# Mutating an antibody Fv against the ATP synthase epsilon chain

The target is the ATP synthase epsilon chain of *Corynebacterium diphtheriae*: MADITVELVSVERMLWSGKASIVTAQTVEGEIGVLPGHEPLLAQLVDNGVVTIRPVDGDKLVAAVQGGFLSISKEKVTILAEYAIWADEVNTAESESHLQADDEISKARAEAELKAVRRKAEA

The starting Fv, with its heavy and light chains each numbered sequentially: VH: EVQLVQSGAEVKKPGSSVKVSCKASGYTSTFAAEHWVRQAPGQGLEWIGEILTLRGLTNYNQKFKDRATLTVDKSTSTAYMELSSLRSEDTAVYYCARVEFNFEEEKLEYIWGQGTLVTVSS VL: DIQMTQSPSSVSASVGDRVTITCKASQGIYNAVAWYQQKPGKSPKLLIYAAGNRQSGVPSRFSDSGSGTDFTLTISSLQPEDFATYFCQQQFRRPLTFGGGTKVEIK

This is the structural model for those sequences.
């Protein structure tokens, strides 16, 4: 039916591009759900966030996303992250150990990774 | 237009280290990734690792994790790859590649350095 | 690690020919593939990433297709400047890995 063109991109690589029925992201202003026809928007992503994509043809995709921007334009929705990793790529034990890190960036990354694993396990 | 200029060719003995530089000229963004890739003579391409320039976070191919060190000097816009405990099989051309997001075109832009030949021989 | 198996290893072709190069991933990677061209003595040059994202200045005769595990790069009408070695690269998971390359040479 209605869909949106979505790109999940980090500064290191393109993680995914395709058509989706909905995308969710966690911005500094709160969690946002993007549906077809959403008005243009530029929003800042949190450092401990999750992106969820519902592809038109496939299972739910879940990624931990640290930093960057959500851009909604006429042509597409772009999630540009400084760091992104699929929930399936997360080493949970390693992430849990980093929750005790001294620096806030490592802690936030661990929070994002563990949140993504939990979100992926949900229906 | 951003250009990447790498340091010159090096000849090294087994067991030593090499440090290859990659200087970005022109406009550069701190919101980028610097990748390092090598190519042995007559062979394919092998990813060594990357460094995210904004916060200096690194990811290494496990094959190189104990021997490779990636750093960035933001004040000179120069990335470095150091490889220690060199062996003859480390003889290769080493490339840096920078990936930036172009906000106007909403696309990734890839820029490659010219390559640095590192020869390891006794 | 995700292995990228590229075929053929070489192809002889004439100007004007249609050339197809394939890569098979050892597991599903959606459309997270990049295609590079490399001429002798030069660095790789990105052609296309992630399903049709052509780099600036790359001619439209270069196209890609595929998703999941099977991917192709097609040169619709080979030109003299297209004789080179081509590589695929998966960008889905670390470590980022390349195919073994396909040398396109003049017949």
């Amino acid at each position: 039916m209605a869909d949106i063109t979505v790109e999940l991109v980090s500064v290191e690589r393109m993680l995914w591009s395709g058509k989706a029925s909905i995308v969710t992201a966690q911005t500094v202003e709160g969690e946002i759900g993007v549906l077809p026809g959403h008005e243009p928007l530029l929003a800042q992503l949190v450092d401990n966030g999750v992106v969820t994509i519902r592809p038109v043809d496939g299972d739910k995709l879940v990624a931990a996303v640290q930093g960057g921007f959500l851009s909604i334009s006429k042509e597409k929705v772009t999630i540009l992250a400084e760091y992104a990793i699929w929930a399936d790529e997360v080493n949970t034990a390693e992430s849990e150990s980093h929750l005790q890190a001294d620096d806030e960036i490592s802690k936030a990354r661990a929070e994002a990774e563990l949140k993504a694993v939990r979100r992926k396990a949900e229906a | 237009e951003v250009q990447l200029v790498q340091s010159g060719a090096e000849v090294k003995k087994p067991g030593s280290s090499v440090k290859v530089s990659c200087k970005a000229s022109g406009y550069t963004s701190t919101f980028a990734a610097e990748h390092w890739v090598r190519q042995a003579p007559g062979q394919g391409l092998e990813w060594i690792g990357e460094i995210l320039t904004l916060r200096g976070l690194t990811n290494y191919n496990q094959k190189f994790k104990d021997r490779a060190t990636l750093t960035v000097d933001k004040s000179t816009s120069t990335a470095y790859m150091e490889l220690s405990s060199l062996r003859s099989e480390d003889t290769a051309v080493y490339y840096c590649a920078r990936v930036e997001f172009n906000f106007e075109e909403e696309k990734l832009e890839y820029i490659w350095g010219q390559g640095t030949l590192v020869t390891v021989s006794s | 690690d995700i292995q990228m198996t590229q075929s053929p290893s070489s192809v002889s072709a004439s100007v004007g020919d249609r050339v197809t190069i394939t890569c098979k991933a050892s597991q599903g990677i959606y459309n997270a593939v990049a295609w590079y061209q490399q001429k002798p003595g030069k660095s790789p040059k990105l052609l296309i990433y992630a399903a049709g994202n052509r780099q600036s200045g790359v001619p439209s005769r270069f196209s890609d297709s595929g998703s999941g595990t099977d991917f192709t790069l097609t040169i619709s009408s080979l030109q003299p400047e297209d004789f080179a070695t081509y590589f695929c690269q998966q960008q889905f998971r670390r470590p980022l890995t390349f195919g073994g390359g396909t040398k396109v040479e003049i017949k």

Every structure and binding outcome here comes from computation rather than experiment.

## Heavy A33I and heavy R55H

Heavy A33, in CDR-H1, sits against target V11 and E12. Heavy R55, in CDR-H2, forms salt bridges with target D47 and E82 and touches I105. Should this mutant be considered a gain-of-binding variant?

No, it is predicted to lose a great deal of binding, so the starting Fv remains the working design. The mutant cannot be placed reliably on the target, which leaves no contacts to explain the loss. Crowding by isoleucine and removal of arginine's charge are both plausible causes.

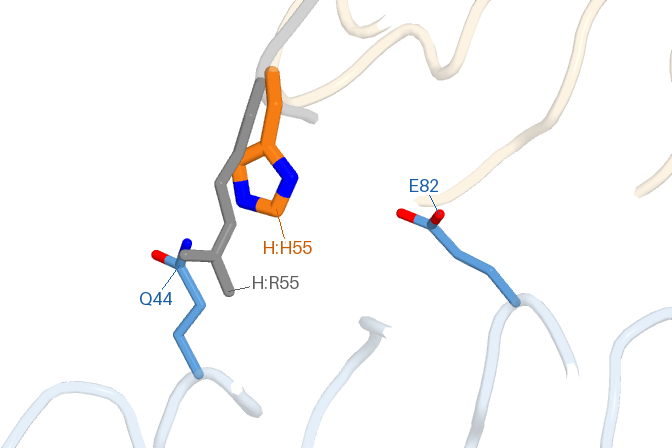
Heavy R55H near target Q44 and E82, with the old binder laid onto the new pose (old side chain gray, new orange, target blue). Dashes in these pictures mark polar contacts in a single prediction; the text follows the consensus of the predictions, so the two can differ.

## Heavy R55Y and light Y30I

Heavy R55 pairs with target D47 and E82, while light Y30, in CDR-L1, rests on target W16 and L61. Is this mutant neutral as far as binding goes?

No, it is predicted to be detrimental and is set aside. Heavy Y55 touches target E82 and I105 but cannot form salt bridges, and the smaller light I30 reaches only target W16. Light R93 also loses its bridge to target D88. Either mutation could be responsible.

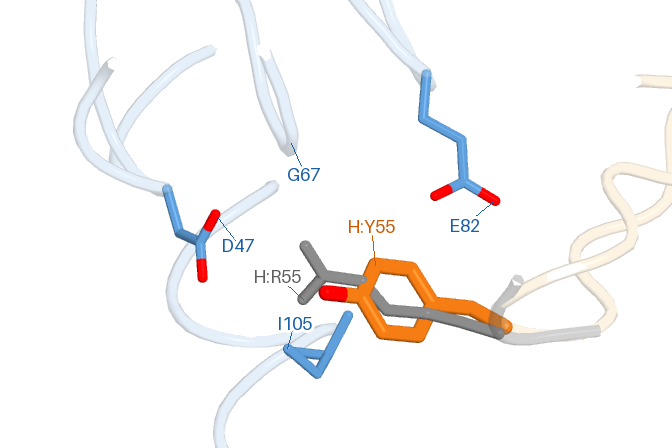
Heavy R55Y beside target D47, E82 and I105.

## Heavy R55Y and heavy L57Y

Heavy R55 bridges to target D47 and E82, and its CDR-H2 neighbour L57 leans on I105 in a target helix. How do tyrosines at both positions alter recognition?

Predicted recognition improves, and this becomes the working design. Heavy Y55 keeps contact with target E82 and I105, while heavy Y57 lies against target Y83 and R109. An aromatic ring suits both another ring and arginine's flat charged group, which may compensate for the missing salt bridges.

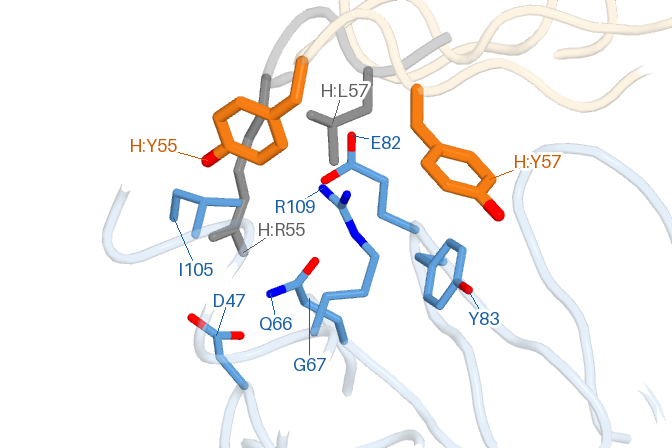
Heavy R55Y and L57Y among target D47, E82, Y83, I105 and R109.

## Light F92Y and light R93K

In CDR-L3, light F92 rests on target W86 and hydrogen-bonds through its backbone to target R13 and W86. Light R93 bridges to target D88 and touches E89. With both mutations introduced, is binding predicted to drop?

Yes, it is predicted to drop, and neither is kept. Light Y92 preserves the old contacts, but light K93 loses the bridge to target D88. Lysine's shorter reach may contribute, though contacts also shift elsewhere.

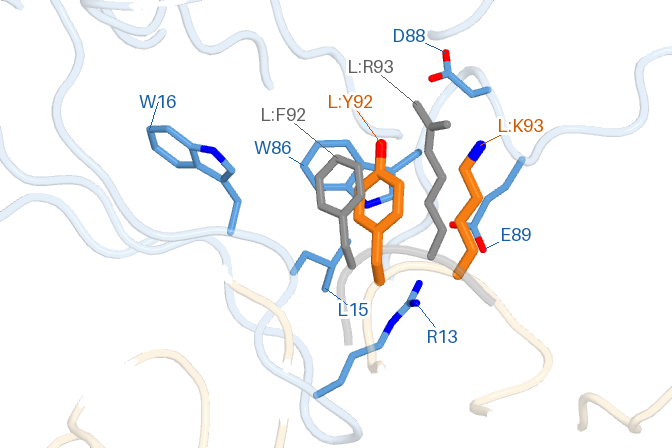
Light F92Y and R93K with target R13, W86, D88 and E89.

## Heavy F31R and light A32S

Heavy F31, in CDR-H1, covers target V11 and E82. Light A32, in CDR-L1, only grazes target M14 and L15. Does this mutant count as a gain in binding?

No, it loses predicted binding, so the working design stands. Heavy R31 gains a salt bridge to target E82, and light S32 hydrogen-bonds to the backbone of target L15. However, heavy positions 31 and 33 lose target V11, and heavy L52 and Y57 lose target Y83. Here the new polar bonds may not repay the disturbed packing.

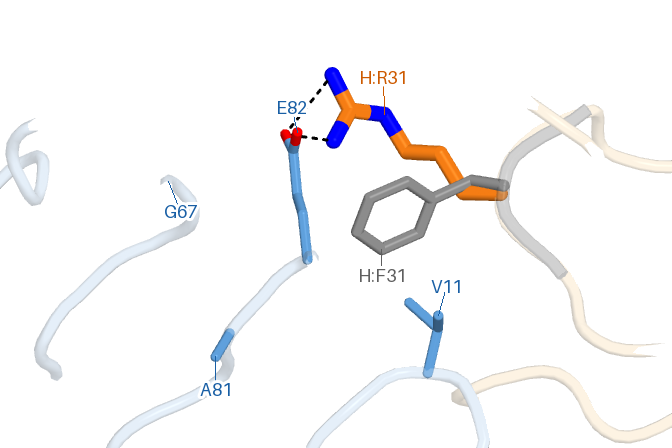
Heavy F31R near target V11, G67, A81 and E82.

## Heavy L54R and light A32S

Heavy L54, in CDR-H2, holds a nonpolar side chain against target E82, and light A32 skims target M14 and L15. Is changing them neutral for binding?

No, it is predicted to be slightly beneficial, and both mutations are carried forward. Heavy R54 adds a salt bridge to target E82. Light S32 remains peripheral, although light Q91 gains a hydrogen bond to the backbone of target M14. Charge pairing is a plausible explanation, but neither mutation is tested alone.

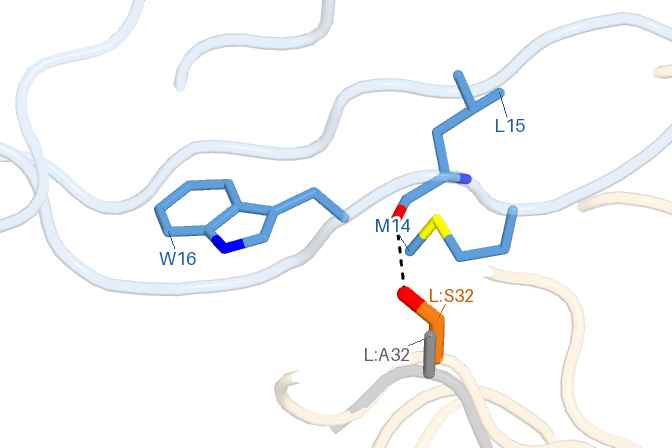
Light A32S beside target M14, L15 and W16.

## Heavy Y55R and heavy Y57L

Heavy Y55 touches target E82 and I105, and heavy Y57 touches target Y83 and R109. How does restoring the starting residues alter recognition?

Predicted recognition is essentially unchanged, and the tyrosines stay. Heavy R55 regains its bridges to target D47 and E82, and heavy L57 now reaches target Y83 and R109. The tyrosines' earlier advantage apparently depends on their surroundings, which now include heavy R54.

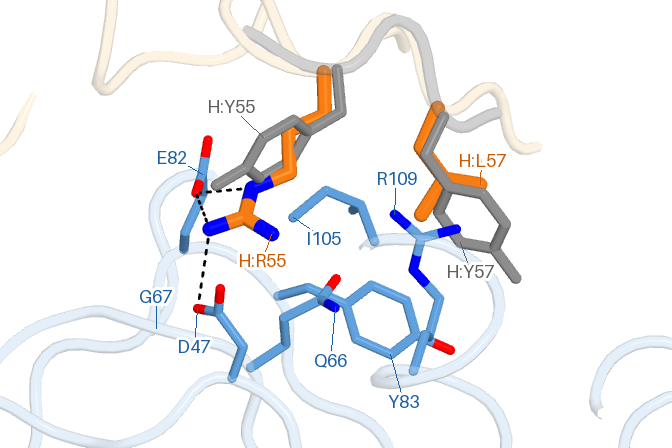
Heavy Y55R and Y57L among target D47, Q66, E82, Y83 and R109.

## Heavy Y55R and light F92Y

Heavy Y55 lies against target E82 and I105, while light F92 engages target R13 and W86. Assume both are mutated. Is binding predicted to drop?

No, it is predicted to stay about level, and the working design is unchanged. Heavy R55 again bridges to target D47 and E82, and light Y92 reproduces the phenylalanine's contacts. Burying charges costs favorable interactions with water, which may cancel what the bridges offer.

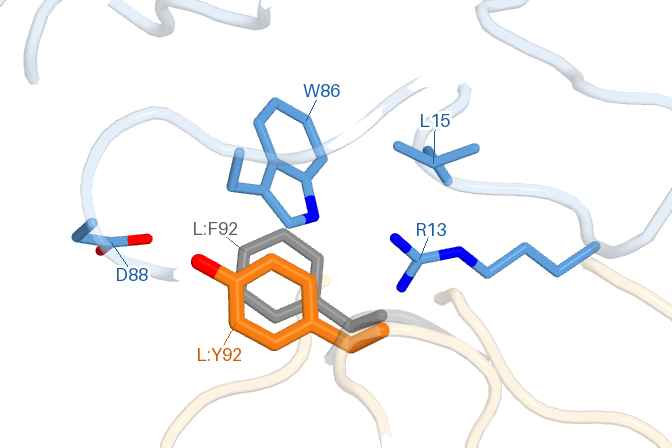
Light F92Y with target R13, L15, W86 and D88.

## Heavy E106K and light F92Y

Heavy E106, in CDR-H3, forms a salt bridge with target K76. Light F92 sits on target W86, with backbone bonds to it and to target R13. Should this mutant be considered a gain-of-binding variant?

Yes, it gains slightly in predicted binding and becomes the working design. Heavy K106 gives up the bridge and merely brushes target E7, S71 and K76, while light Y92 keeps the existing contacts. These contacts do not explain the gain.

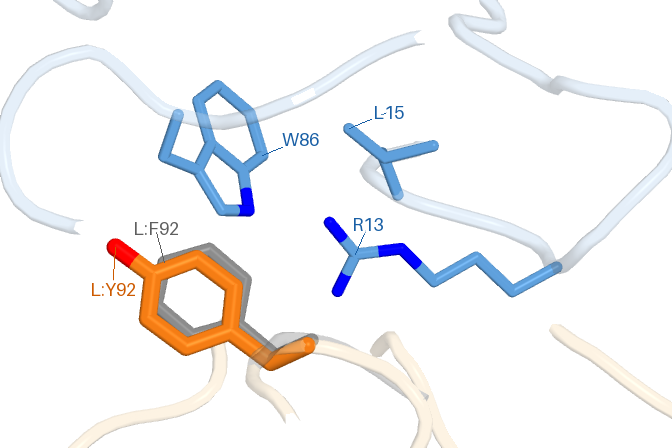
Light F92Y beside target R13, L15 and W86.

## Heavy F31R and heavy E34M

Heavy F31 now touches target V11, L80 and E82. Heavy E34, also in CDR-H1, has no lasting contact with the target. Is this pair of mutations neutral for binding?

Yes, it is predicted to be about neutral and is not adopted. Heavy R31 exchanges hydrophobic contact for a salt bridge to target E82, perhaps an even trade. Heavy M34 also finds no steady partner on the target.

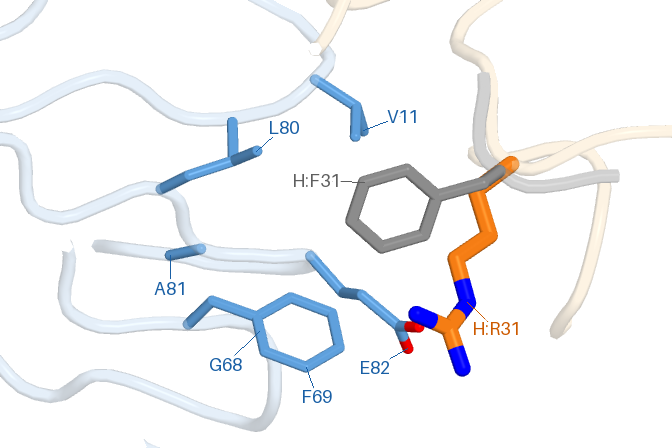
Heavy F31R among target V11, F69, L80 and E82.

## Heavy F31R and light P95K

Heavy F31 still covers target V11, L80 and E82, whereas light P95, in CDR-L3, makes no persistent target contact. How does this mutant alter recognition?

Modelled recognition improves, and both mutations join the working design. Heavy R31 bridges to target E82 as before. Light K95 does not engage the target, but neighbouring light R94 gains contact with target I85. Since earlier heavy F31R mutants bring no gain, replacing the proline may help by letting CDR-L3 settle differently.

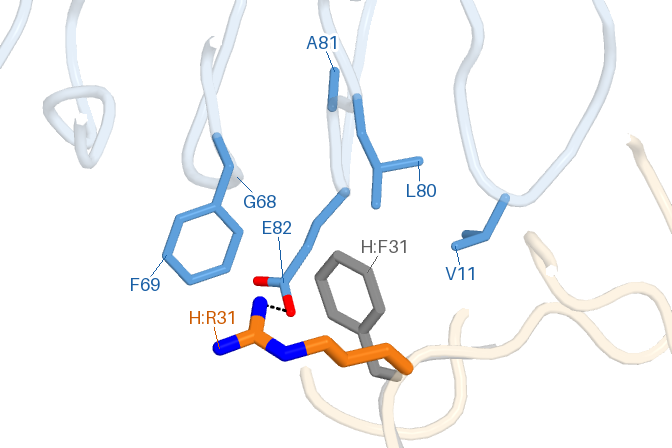
Heavy F31R with target V11, G68, L80 and E82.

## Heavy R31F and light R93S

Heavy R31 bridges to target E82, and light R93 bridges to target D88 while touching E89. If both arginines are replaced, is binding predicted to drop?

No, it is predicted to hold roughly level, and the arginines stay. Heavy F31 spreads over target V11, G68, L80 and E82, and light S93 hydrogen-bonds to target E89. These gains may offset the lost salt bridges, including that between light R94 and target E12.

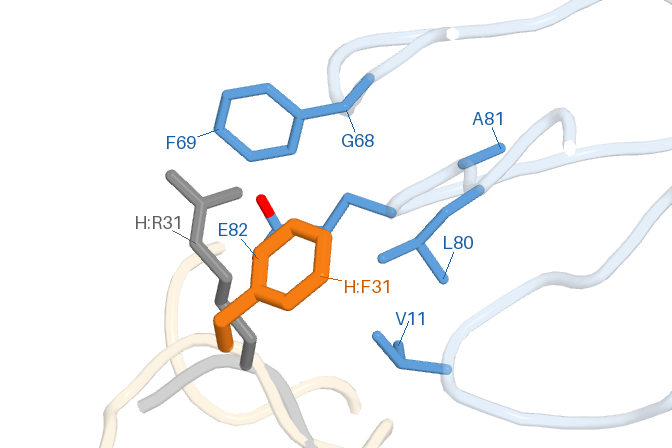
Heavy R31F against target V11, G68, L80 and E82.

## Heavy Y55R and heavy Y57I

Heavy Y55 now hydrogen-bonds to target E82 and touches I105, while heavy Y57 rests on target Y83 and R109. Is this a gain-of-binding variant?

No, it is predicted to lose binding and is set aside. Heavy R55 bridges to target D47 and E82, and heavy I57 still meets target Y83 and R109. However, heavy L52 loses target Y83 and heavy V99 loses target V11. Because other heavy Y55R mutants are about neutral, the β-branched isoleucine may fit poorly, or arginines may now crowd target E82.

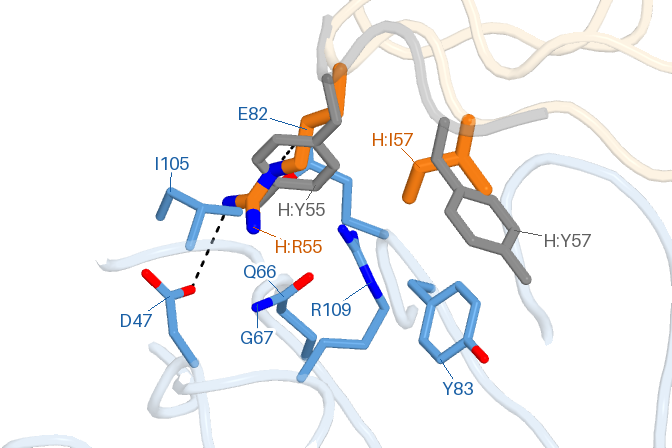
Heavy Y55R and Y57I among target D47, Q66, E82, Y83 and R109.

## Light Q91A and light R93Y

Light Q91, in CDR-L3, lies against target R13, bonds to it through its own backbone, and hydrogen-bonds to the backbone of target M14. Light R93 pairs with target D88. Is this mutant neutral for binding?

No, it is predicted to be strongly detrimental and is discarded. Light A91 scarcely reaches the target. Light Y93 makes a backbone bond to target R13 but lacks the D88 bridge, and heavy F103 slips off target F69 and L80. Since the light R93S mutant tolerates losing that bridge, the missing glutamine is the likelier cause, though tyrosine's bulk may also matter.

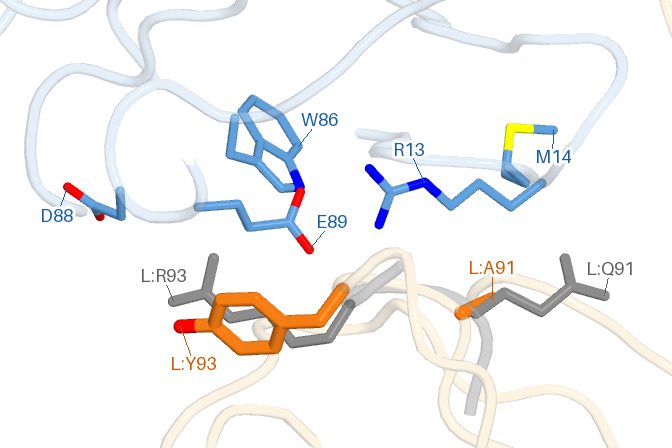
Light Q91A and R93Y with target R13, M14, W86, D88 and E89.

## The resulting design

The best design carries heavy F31R, L54R, R55Y, L57Y and E106K with light A32S, F92Y and P95K. Its interface is confidently modelled, and its predicted binding is far better than that of the starting Fv.

Its sequence: VH: EVQLVQSGAEVKKPGSSVKVSCKASGYTSTRAAEHWVRQAPGQGLEWIGEILTRYGYTNYNQKFKDRATLTVDKSTSTAYMELSSLRSEDTAVYYCARVEFNFEEKKLEYIWGQGTLVTVSS VL: DIQMTQSPSSVSASVGDRVTITCKASQGIYNSVAWYQQKPGKSPKLLIYAAGNRQSGVPSRFSDSGSGTDFTLTISSLQPEDFATYFCQQQYRRKLTFGGGTKVEIK

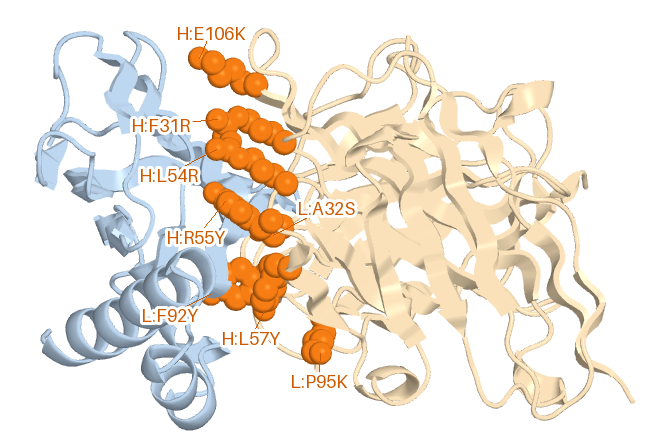
The final complex, with the target pale blue, the binder pale orange and side chains that differ from the start as orange spheres.

## What this target wants from a binder

The predictions favor positive or hydrogen-bonding side chains around target E82, supplied by heavy R31, R54 and Y55, with heavy Y57 against target Y83 and R109. Phenylalanine at heavy 31, or arginine at heavy 55 with leucine at 57, does comparably in some combinations.

The modelled interface also rests on aromatic packing: heavy F101 and F103 around target L80, light Y30 on target W16, and phenylalanine or tyrosine at light 92 on target W86. Heavy H35 and light Q91 and R94 provide polar partners for target E12 through M14.

The predictions disfavor mutants that shrink light Q91 or Y30, put isoleucine at heavy 33 or 57 or histidine at heavy 55, or put lysine or tyrosine at light 93. Each warning comes from paired mutations, so individual blame is uncertain. An added salt bridge does not reliably improve predicted binding, especially when nearby packing is lost.